The target is an HPt domain-containing protein from Cyanophyceae.

Target sequence: MIEDEELRSLYKIAGEEHLQNLEAGLLHLEKDPHDLQRLQEVLREAHTLKGDSRMLGVNDVEALTHQIEHILGQLKEDDTVLQNGMSDRLYQGLDAIRQLVKEAIMALKTR

Starting antibody Fv, with heavy (H:) and light (L:) chains each numbered sequentially: VH: EVQLVESGGGLVQPGGSLRLSCAASGFTLSDHYNVWVRQAPGKGLEWVAFILPSPLLTYYADTMKGRFTISRDNSKNTLYLQMNSLRAEDTAVYYCTRAYVDEDEEDVWGQGTLVTVSS VL: DIQMTQSPSSLSASVGDRVTITCSASSSGEFLYWYQQKPGKSPKPWIYRASNLASGVPSRFSGSGSGTDFTLTISSLQPEDFATYYCQHAFFTPLTFGQGTKVEIK

Structure prediction before any mutation:
Amino acid sequence: MIEDEELRSLYKIAGEEHLQNLEAGLLHLEKDPHDLQRLQEVLREAHTLKGDSRMLGVNDVEALTHQIEHILGQLKEDDTVLQNGMSDRLYQGLDAIRQLVKEAIMALKTR
Amino acid sequence: EVQLVESGGGLVQPGGSLRLSCAASGFTLSDHYNVWVRQAPGKGLEWVAFILPSPLLTYYADTMKGRFTISRDNSKNTLYLQMNSLRAEDTAVYYCTRAYVDEDEEDVWGQGTLVTVSS
Amino acid sequence: DIQMTQSPSSLSASVGDRVTITCSASSSGEFLYWYQQKPGKSPKPWIYRASNLASGVPSRFSGSGSGTDFTLTISSLQPEDFATYYCQHAFFTPLTFGQGTKVEIK
Repeated sequence: MIEDEELRSLYKIAGEEHLQNLEAGLLHLEKDPHDLQRLQEVLREAHTLKGDSRMLGVNDVEALTHQIEHILGQLKEDDTVLQNGMSDRLYQGLDAIRQLVKEAIMALKTR
Repeated sequence: EVQLVESGGGLVQPGGSLRLSCAASGFTLSDHYNVWVRQAPGKGLEWVAFILPSPLLTYYADTMKGRFTISRDNSKNTLYLQMNSLRAEDTAVYYCTRAYVDEDEEDVWGQGTLVTVSS
Repeated sequence: DIQMTQSPSSLSASVGDRVTITCSASSSGEFLYWYQQKPGKSPKPWIYRASNLASGVPSRFSGSGSGTDFTLTISSLQPEDFATYYCQHAFFTPLTFGQGTKVEIK
């Protein structure tokens, strides 16, 4: 839970940017799962969002981002990871993260 | 081998400016959050500023806001602290740290760089 | 800002004594860290997440506590243990340190 208003606003900006890049990267990797450079960029975005969330105590975003990072990391050795509905699950995970980021930003108004 | 090395400290007059650098080796700064911590002579530890893996996520202790700026150059794996409008009470050893990223990782501290603000 | 209060500010004890240092936080947190600092040296990580010893820390040290109240205990004080010990609340902003506890050997 982020208590400082200024830090909350910055987390929103950074978090939304990371999520946008993750969504665009996932779309690209569906079409070209062998693009290891793009995979490295996507994994970096996930790692950064996970780290930001951990440091600021947004533990639910951290946990879910960690799961997405782990699944995407398997693509380094298995180009079929995104098949059989996995990419749809990952998009659902990103949507859930977006909602959790929104909730973390809006918390503490009713204290 | 994991290491942080601070530099850029020295003697400066009140109202002056100074930029501290912290070079990291053996790990990637942007994977962690990094903290500047200071210690005035004979006094305790005081956090100054931190920066998270996302460089927009910076935060400052109240007495440093508006005067100090933390930043990171990922291509050089180097952390910076720009200090402006320095005051005598800013005299301290300034430490660069890698803080609390994973449950099993330990903090890393540099050896510190002395900043003296005196007429 | 979270406030961290250490007690005592200083103590003198004999080799072999059991020493207890306390740290109280103004709000609840589970991630409390302890550092050891000797004169002229940078702080060393000592105990992480309240109870886990950092690498190389002798087993005579222990940490305990949860919520707002935490302790660092030295079961049998040794000459190399005289130092200043700091607690710190982590994973929250601000990253506040306690004022320190200086341990001196009689």

Every structure and every effect on binding described here is computed rather than measured.

## H:103 and L:31

What comes of changing H:glutamate 103 to aspartate and L:phenylalanine 31 to arginine? The starting design has no reliable pose, so their original contacts are unknown.

Prediction: Binding is much stronger, and this variant becomes the template for further replacements. H:Asp103 forms a salt bridge with target Arg54, while L:Arg31 sits near that same positive charge. Neither replacement can be credited alone.

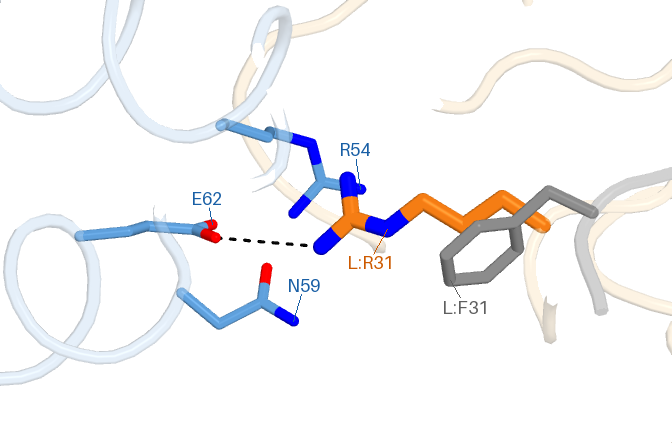
L:Phe31 to arginine near target Arg54, Asn59 and Glu62, with the old side chain gray, the new one orange and the target blue. Only one of the repeated predictions is pictured each time, with dashes for its possible hydrogen bonds; the text counts only contacts that most of the models share.

## H:54 and H:103

How do H:serine 54 to lysine and H:aspartate 103 to glutamate fare? The serine hydrogen-bonds to target His18 and Asp52, and the aspartate pairs with target Arg54.

Prediction: Affinity decreases sharply, and the template stays. No dependable pose remains. Lysine may be too long for the serine's polar niche, though the two effects cannot be separated.

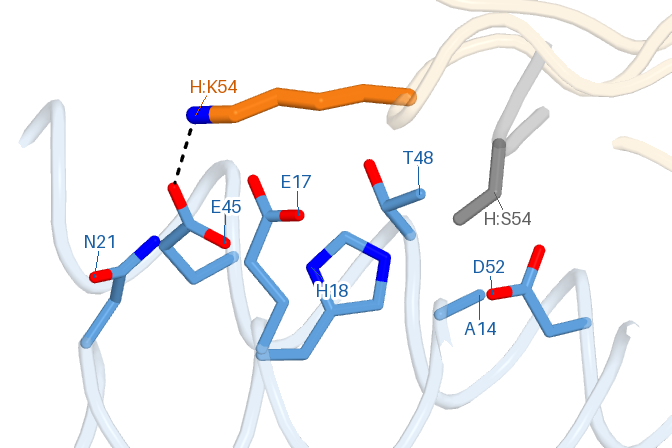
H:Ser54 to lysine, with target residues including His18 and Asp52.

## L:91 and L:92

What about L:phenylalanine 91 to glutamate with L:phenylalanine 92 to leucine? The first ring grazes target Gly57, and the second rests on target Leu56 and Gly57.

Prediction: The variant binds more weakly and is dropped. L:Glu91 only skims the target, L:Leu92 makes no lasting contact, and H:Leu57 loses target Ala14. Reduced hydrophobic packing is a plausible cause.

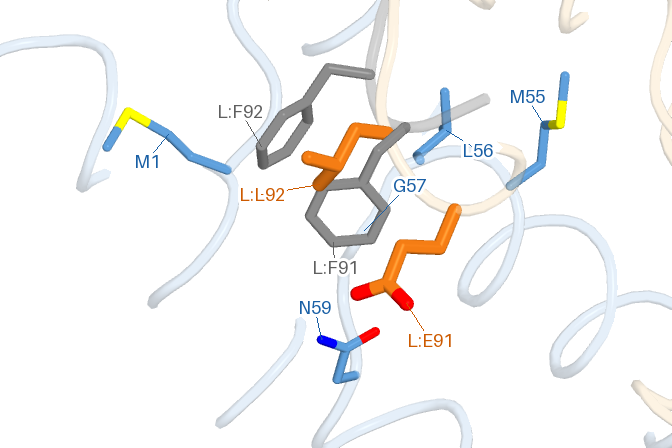
L:Phe91 to glutamate and L:Phe92 to leucine, near target Met55, Leu56 and Gly57.

## L:30

Does L:glutamate 30 to aspartate matter? The glutamate just brushes target Asn59.

Prediction: Binding is essentially unchanged, so the template stands. The shorter acid has no steady contact, but there was probably little to lose.

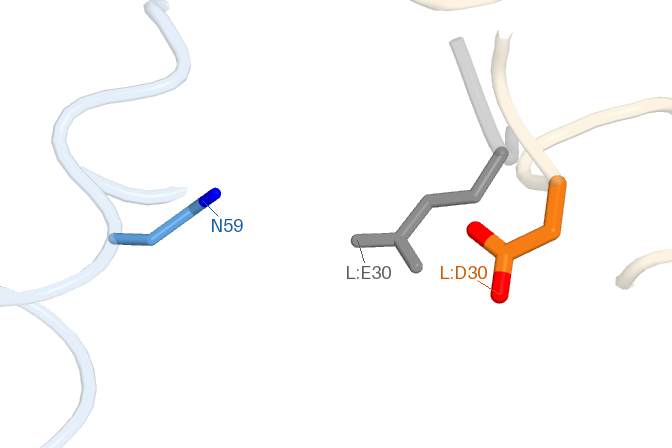
L:Glu30 to aspartate beside target Asn59.

## H:33

What does H:tyrosine 33 to leucine do? The ring lies against target Met55.

Prediction: Affinity holds about level, and tyrosine stays. Leucine also packs against target Met55, suggesting that this contact needs no ring. Nearby, H:Leu57 loses target Ala14.

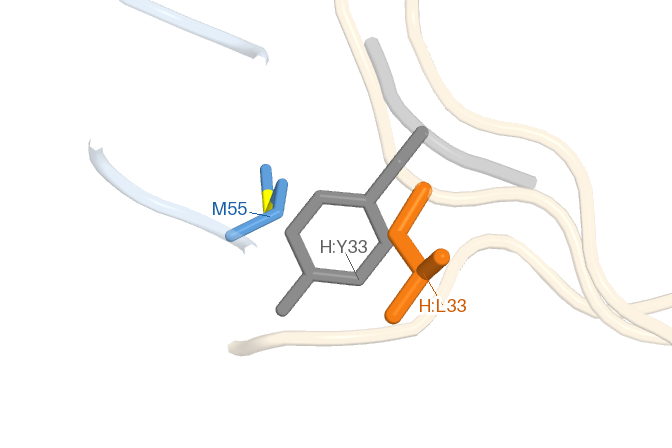
H:Tyr33 to leucine beside target Met55.

## H:52, H:103 and L:95

What follows from H:leucine 52 to aspartate, H:aspartate 103 to tyrosine and L:leucine 95 to valine? H:Leu52 nestles against target Asp52, Met55 and Leu56. H:Asp103 pairs with target Arg54, and L:Leu95 touches target Met55.

Prediction: Binding is reduced, and the template is retained. H:Asp52 faces the like charge of target Asp52, H:Tyr103 only grazes target Arg54, and L:Val95 loses contact. H:Tyr33 gains hydrogen bonds to the target backbone, but H:Ser54 loses its bond to target His18. Charge repulsion and lost packing may both contribute.

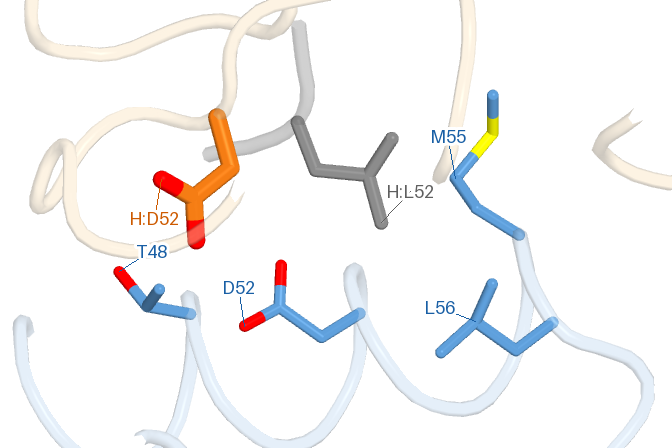
H:Leu52 to aspartate among target Thr48, Asp52, Met55 and Leu56.

## H:57

What happens with H:leucine 57 to glutamine? The leucine sits among target Leu10, Tyr11, Ala14, Asp52 and Leu56.

Prediction: Binding is far weaker, so leucine remains. The antibody no longer settles into a reliable pose, probably because a polar amide suits this largely hydrophobic pocket poorly.

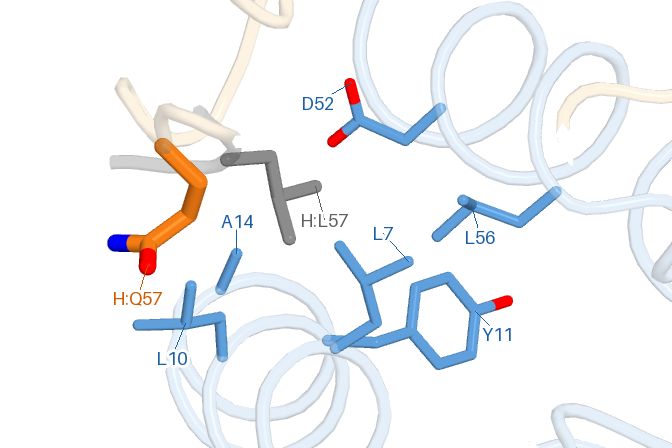
H:Leu57 to glutamine, overlaid on the template's pose among target Leu10, Tyr11, Ala14 and Leu56.

## H:53, H:57 and L:30

How do H:proline 53 to isoleucine, H:leucine 57 to isoleucine and L:glutamate 30 to aspartate combine? The proline touches target Thr48 and Gly51, the leucine fills the pocket by target Tyr11, and the glutamate brushes target Asn59.

Prediction: Binding is improved, and all three enter the template. H:Ile53 adds packing against target His47 and a backbone hydrogen bond to target Asp52, which proline, lacking an amide hydrogen, cannot donate. H:Ile57 keeps the same neighbors, and L:Asp30 has no steady partner. Since that last replacement was neutral alone, the gain probably comes from the heavy chain.

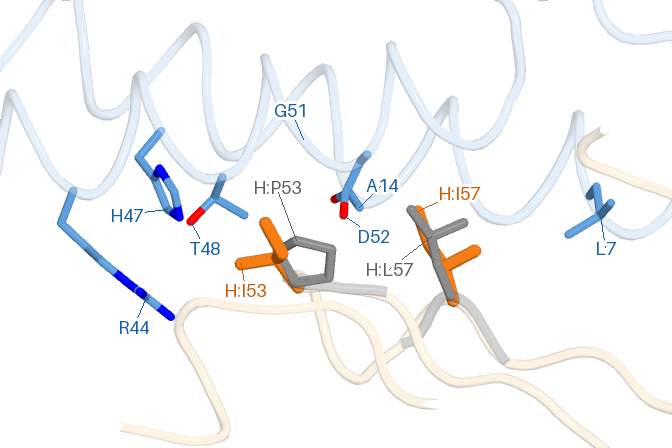
H:Pro53 and H:Leu57, each to isoleucine, with target Ala14, His47, Thr48, Gly51 and Asp52.

## L:31

What is the effect of L:arginine 31 to valine? In the template, the arginine lies along target Arg54, hydrogen-bonds to its backbone and to target Asn59, and forms a salt bridge with target Glu62.

Prediction: Affinity barely moves, and arginine is kept. Valine holds none of these contacts. Perhaps their benefit was offset by repulsion from target Arg54.

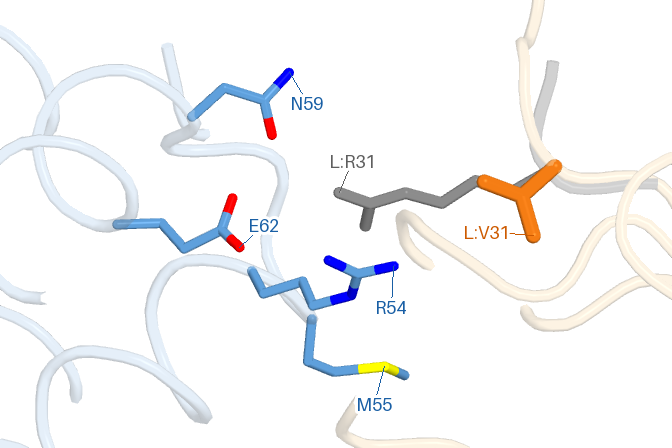
L:Arg31 to valine near target Arg54, Asn59 and Glu62.

## H:103

What does the charge reversal H:aspartate 103 to arginine bring? The aspartate pairs with target Arg54.

Prediction: Binding is about the same, leaving the template as it is. Arginine leans on target Arg54 and pairs with target Glu62, so one salt bridge apparently substitutes for another.

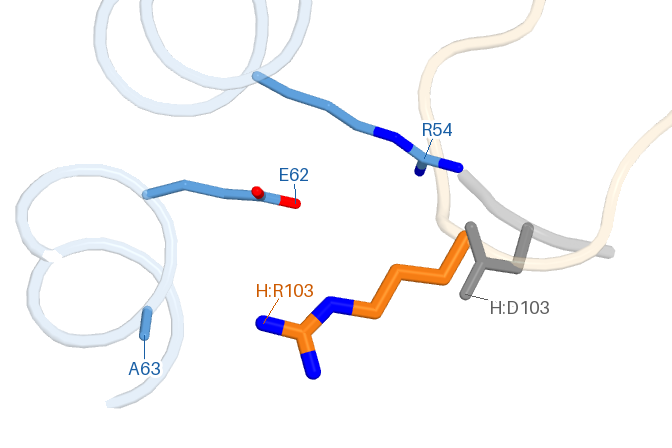
H:Asp103 to arginine near target Arg54 and Glu62.

## H:58

How does H:threonine 58 to tryptophan fare? The threonine makes only glancing contact with target Leu10.

Prediction: The variant is far inferior by the score and is discarded. Tryptophan merely skims target Leu7 and Leu10, while H:Leu56 loses its packing against target Leu10 and Ile13. The bulky ring may disturb the CDR-H2 loop.

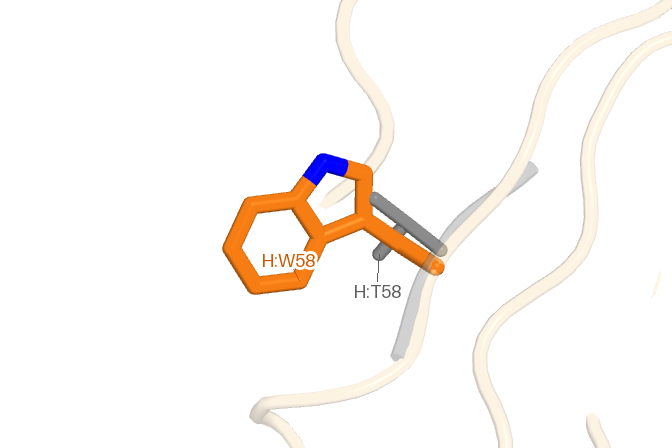
H:Thr58 to tryptophan, with no target residue close enough to draw.

## H:30 and H:102

What about H:serine 30 to asparagine with H:aspartate 102 to leucine? The serine has a backbone hydrogen bond with target Arg44, and the aspartate a salt bridge with target Lys50.

Prediction: Binding is effectively unchanged, and neither is adopted. H:Asn30 loses contact, and H:Ser54 loses its bond to target His18. H:Leu102 packs against target Lys50 and Arg54, which may compensate.

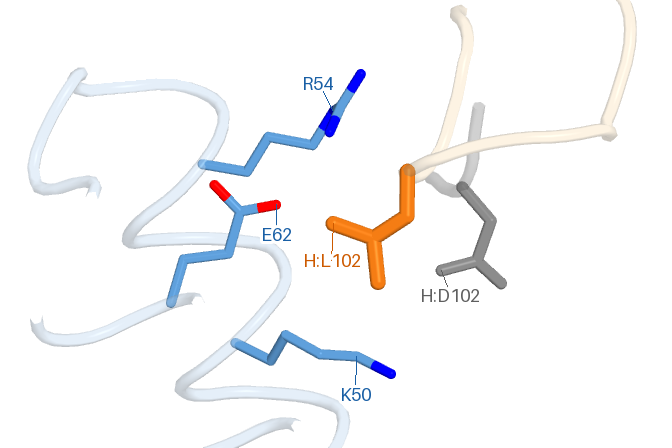
H:Asp102 to leucine near target Lys50, Arg54 and Glu62.

## H:57 again

What comes of H:isoleucine 57 to tyrosine? The isoleucine contacts target Leu10, Tyr11, Ala14, Asp52 and Leu56.

Prediction: Affinity decreases greatly, so isoleucine stays. Tyrosine touches the same residues, but H:Phe50 loses target Leu7, H:Ser54 loses target His18, and H:Tyr59 loses target Glu6. The ring seems too large for the pocket and may push its neighbors away.

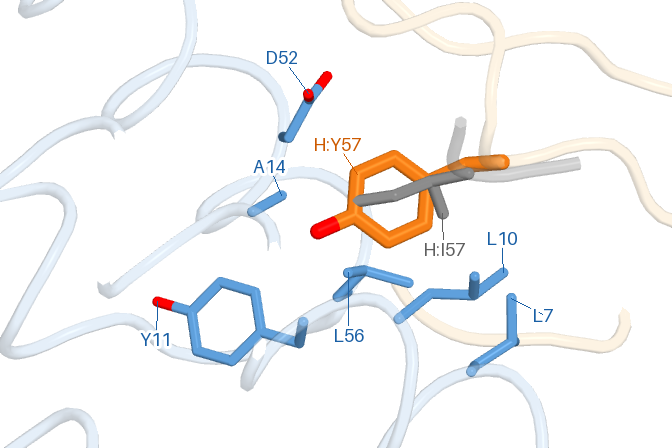
H:Ile57 to tyrosine among target Leu10, Tyr11, Ala14, Asp52 and Leu56.

## H:33 again

How does H:tyrosine 33 to asparagine compare? The tyrosine still rests on target Met55.

Prediction: The variant binds more tightly and becomes the template. Asparagine keeps that contact and hydrogen-bonds to the backbone of target Gly51, while H:Phe50 gains packing against target Leu56. Leucine, which is similar in size, brought no gain earlier, so the polar amide probably makes the difference.

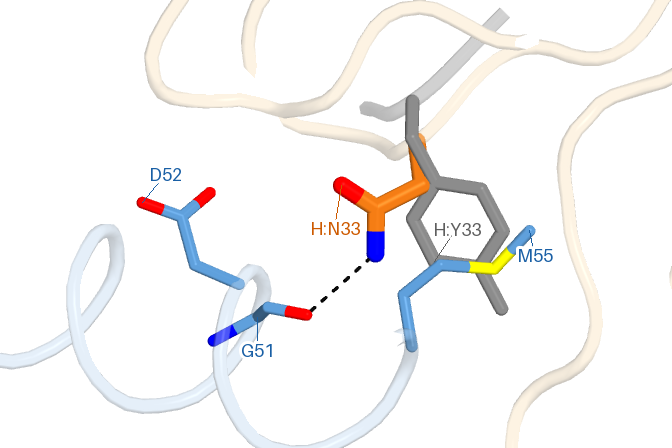
H:Tyr33 to asparagine beside target Gly51, Asp52 and Met55.

## H:59

Does H:tyrosine 59 to asparagine change anything? The tyrosine hydrogen-bonds to target Asp4 and lies across Asp4, Glu6 and Leu7.

Prediction: Binding stays much the same, and the template stands. Asparagine keeps only target Leu7, suggesting that the contacts with the two acids add little.

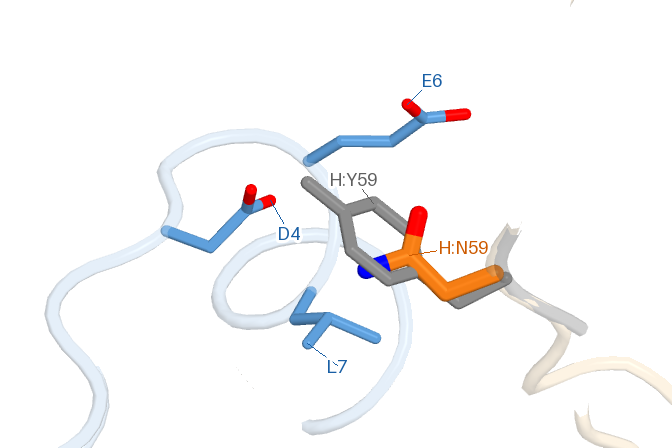
H:Tyr59 to asparagine near target Asp4, Glu6 and Leu7.

## H:58, H:103 and L:93

What follows from H:threonine 58 to valine, H:aspartate 103 to glutamate and L:threonine 93 to asparagine? The original residues respectively graze target Leu10, pair with target Arg54 and pack against target Leu7.

Prediction: Affinity is roughly unchanged, and none is carried forward. H:Val58 still grazes target Leu10. H:Glu103 loses the salt bridge and approaches the like charge of target Glu62, while L:Asn93 hydrogen-bonds to target Glu3 and L:Phe92 picks up target Leu7. These gains and losses may cancel.

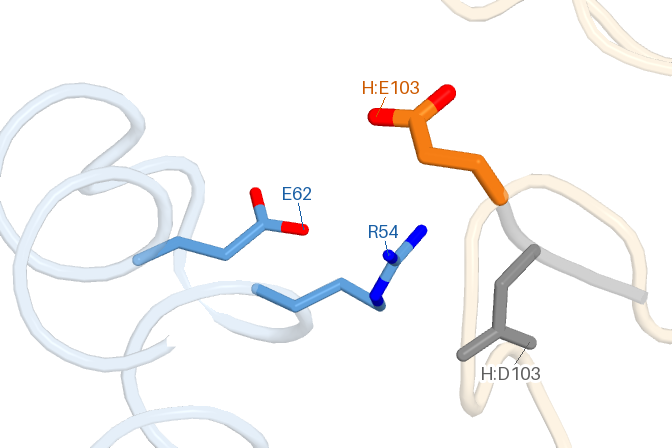
H:Asp103 to glutamate near target Arg54 and Glu62.

## What this target wants

The best design is the variant that introduced H:Asn33, and it is predicted to bind far more tightly than the start. It also carries H:Ile53, H:Ile57, H:Asp103, L:Asp30 and L:Arg31.

Final sequence: VH: EVQLVESGGGLVQPGGSLRLSCAASGFTLSDHNNVWVRQAPGKGLEWVAFILISPLITYYADTMKGRFTISRDNSKNTLYLQMNSLRAEDTAVYYCTRAYVDDDEEDVWGQGTLVTVSS VL: DIQMTQSPSSLSASVGDRVTITCSASSSGDRLYWYQQKPGKSPKPWIYRASNLASGVPSRFSGSGSGTDFTLTISSLQPEDFATYYCQHAFFTPLTFGQGTKVEIK

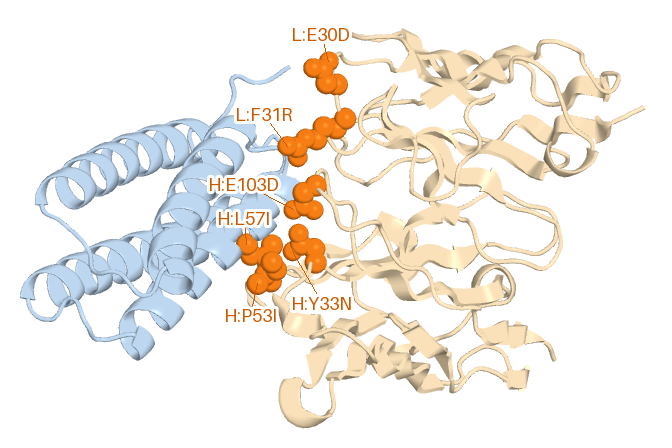
The final complex, with the target pale blue, the antibody pale orange and side chains that differ from the start as orange spheres.

The predictions favor an interface centered on CDR-H2. H:57 needs a medium-sized aliphatic side chain, leucine or isoleucine, for the pocket around target Leu10, Tyr11 and Ala14. Hydrophobic H:Phe50, H:Leu52 and L:Leu95 cover target Met55, and H:Leu56 covers target Leu10 and Ile13.

Polar groups appear most useful along the target's Gly51 and Asp52. There, H:Asn33 bonds to the backbone, H:Ile53 adds a backbone hydrogen bond of its own, and small H:Ser54 links target Asp52 and His18. L:30, L:31, H:59 and H:103 are more forgiving, each accepting a replacement with little predicted change.

The predictions argue against glutamine or tyrosine at H:57 and tryptophan at H:58. Lysine at H:54, an acid at H:52 and removal of the rings at L:91 and L:92 also look risky, although each was tried only in combination.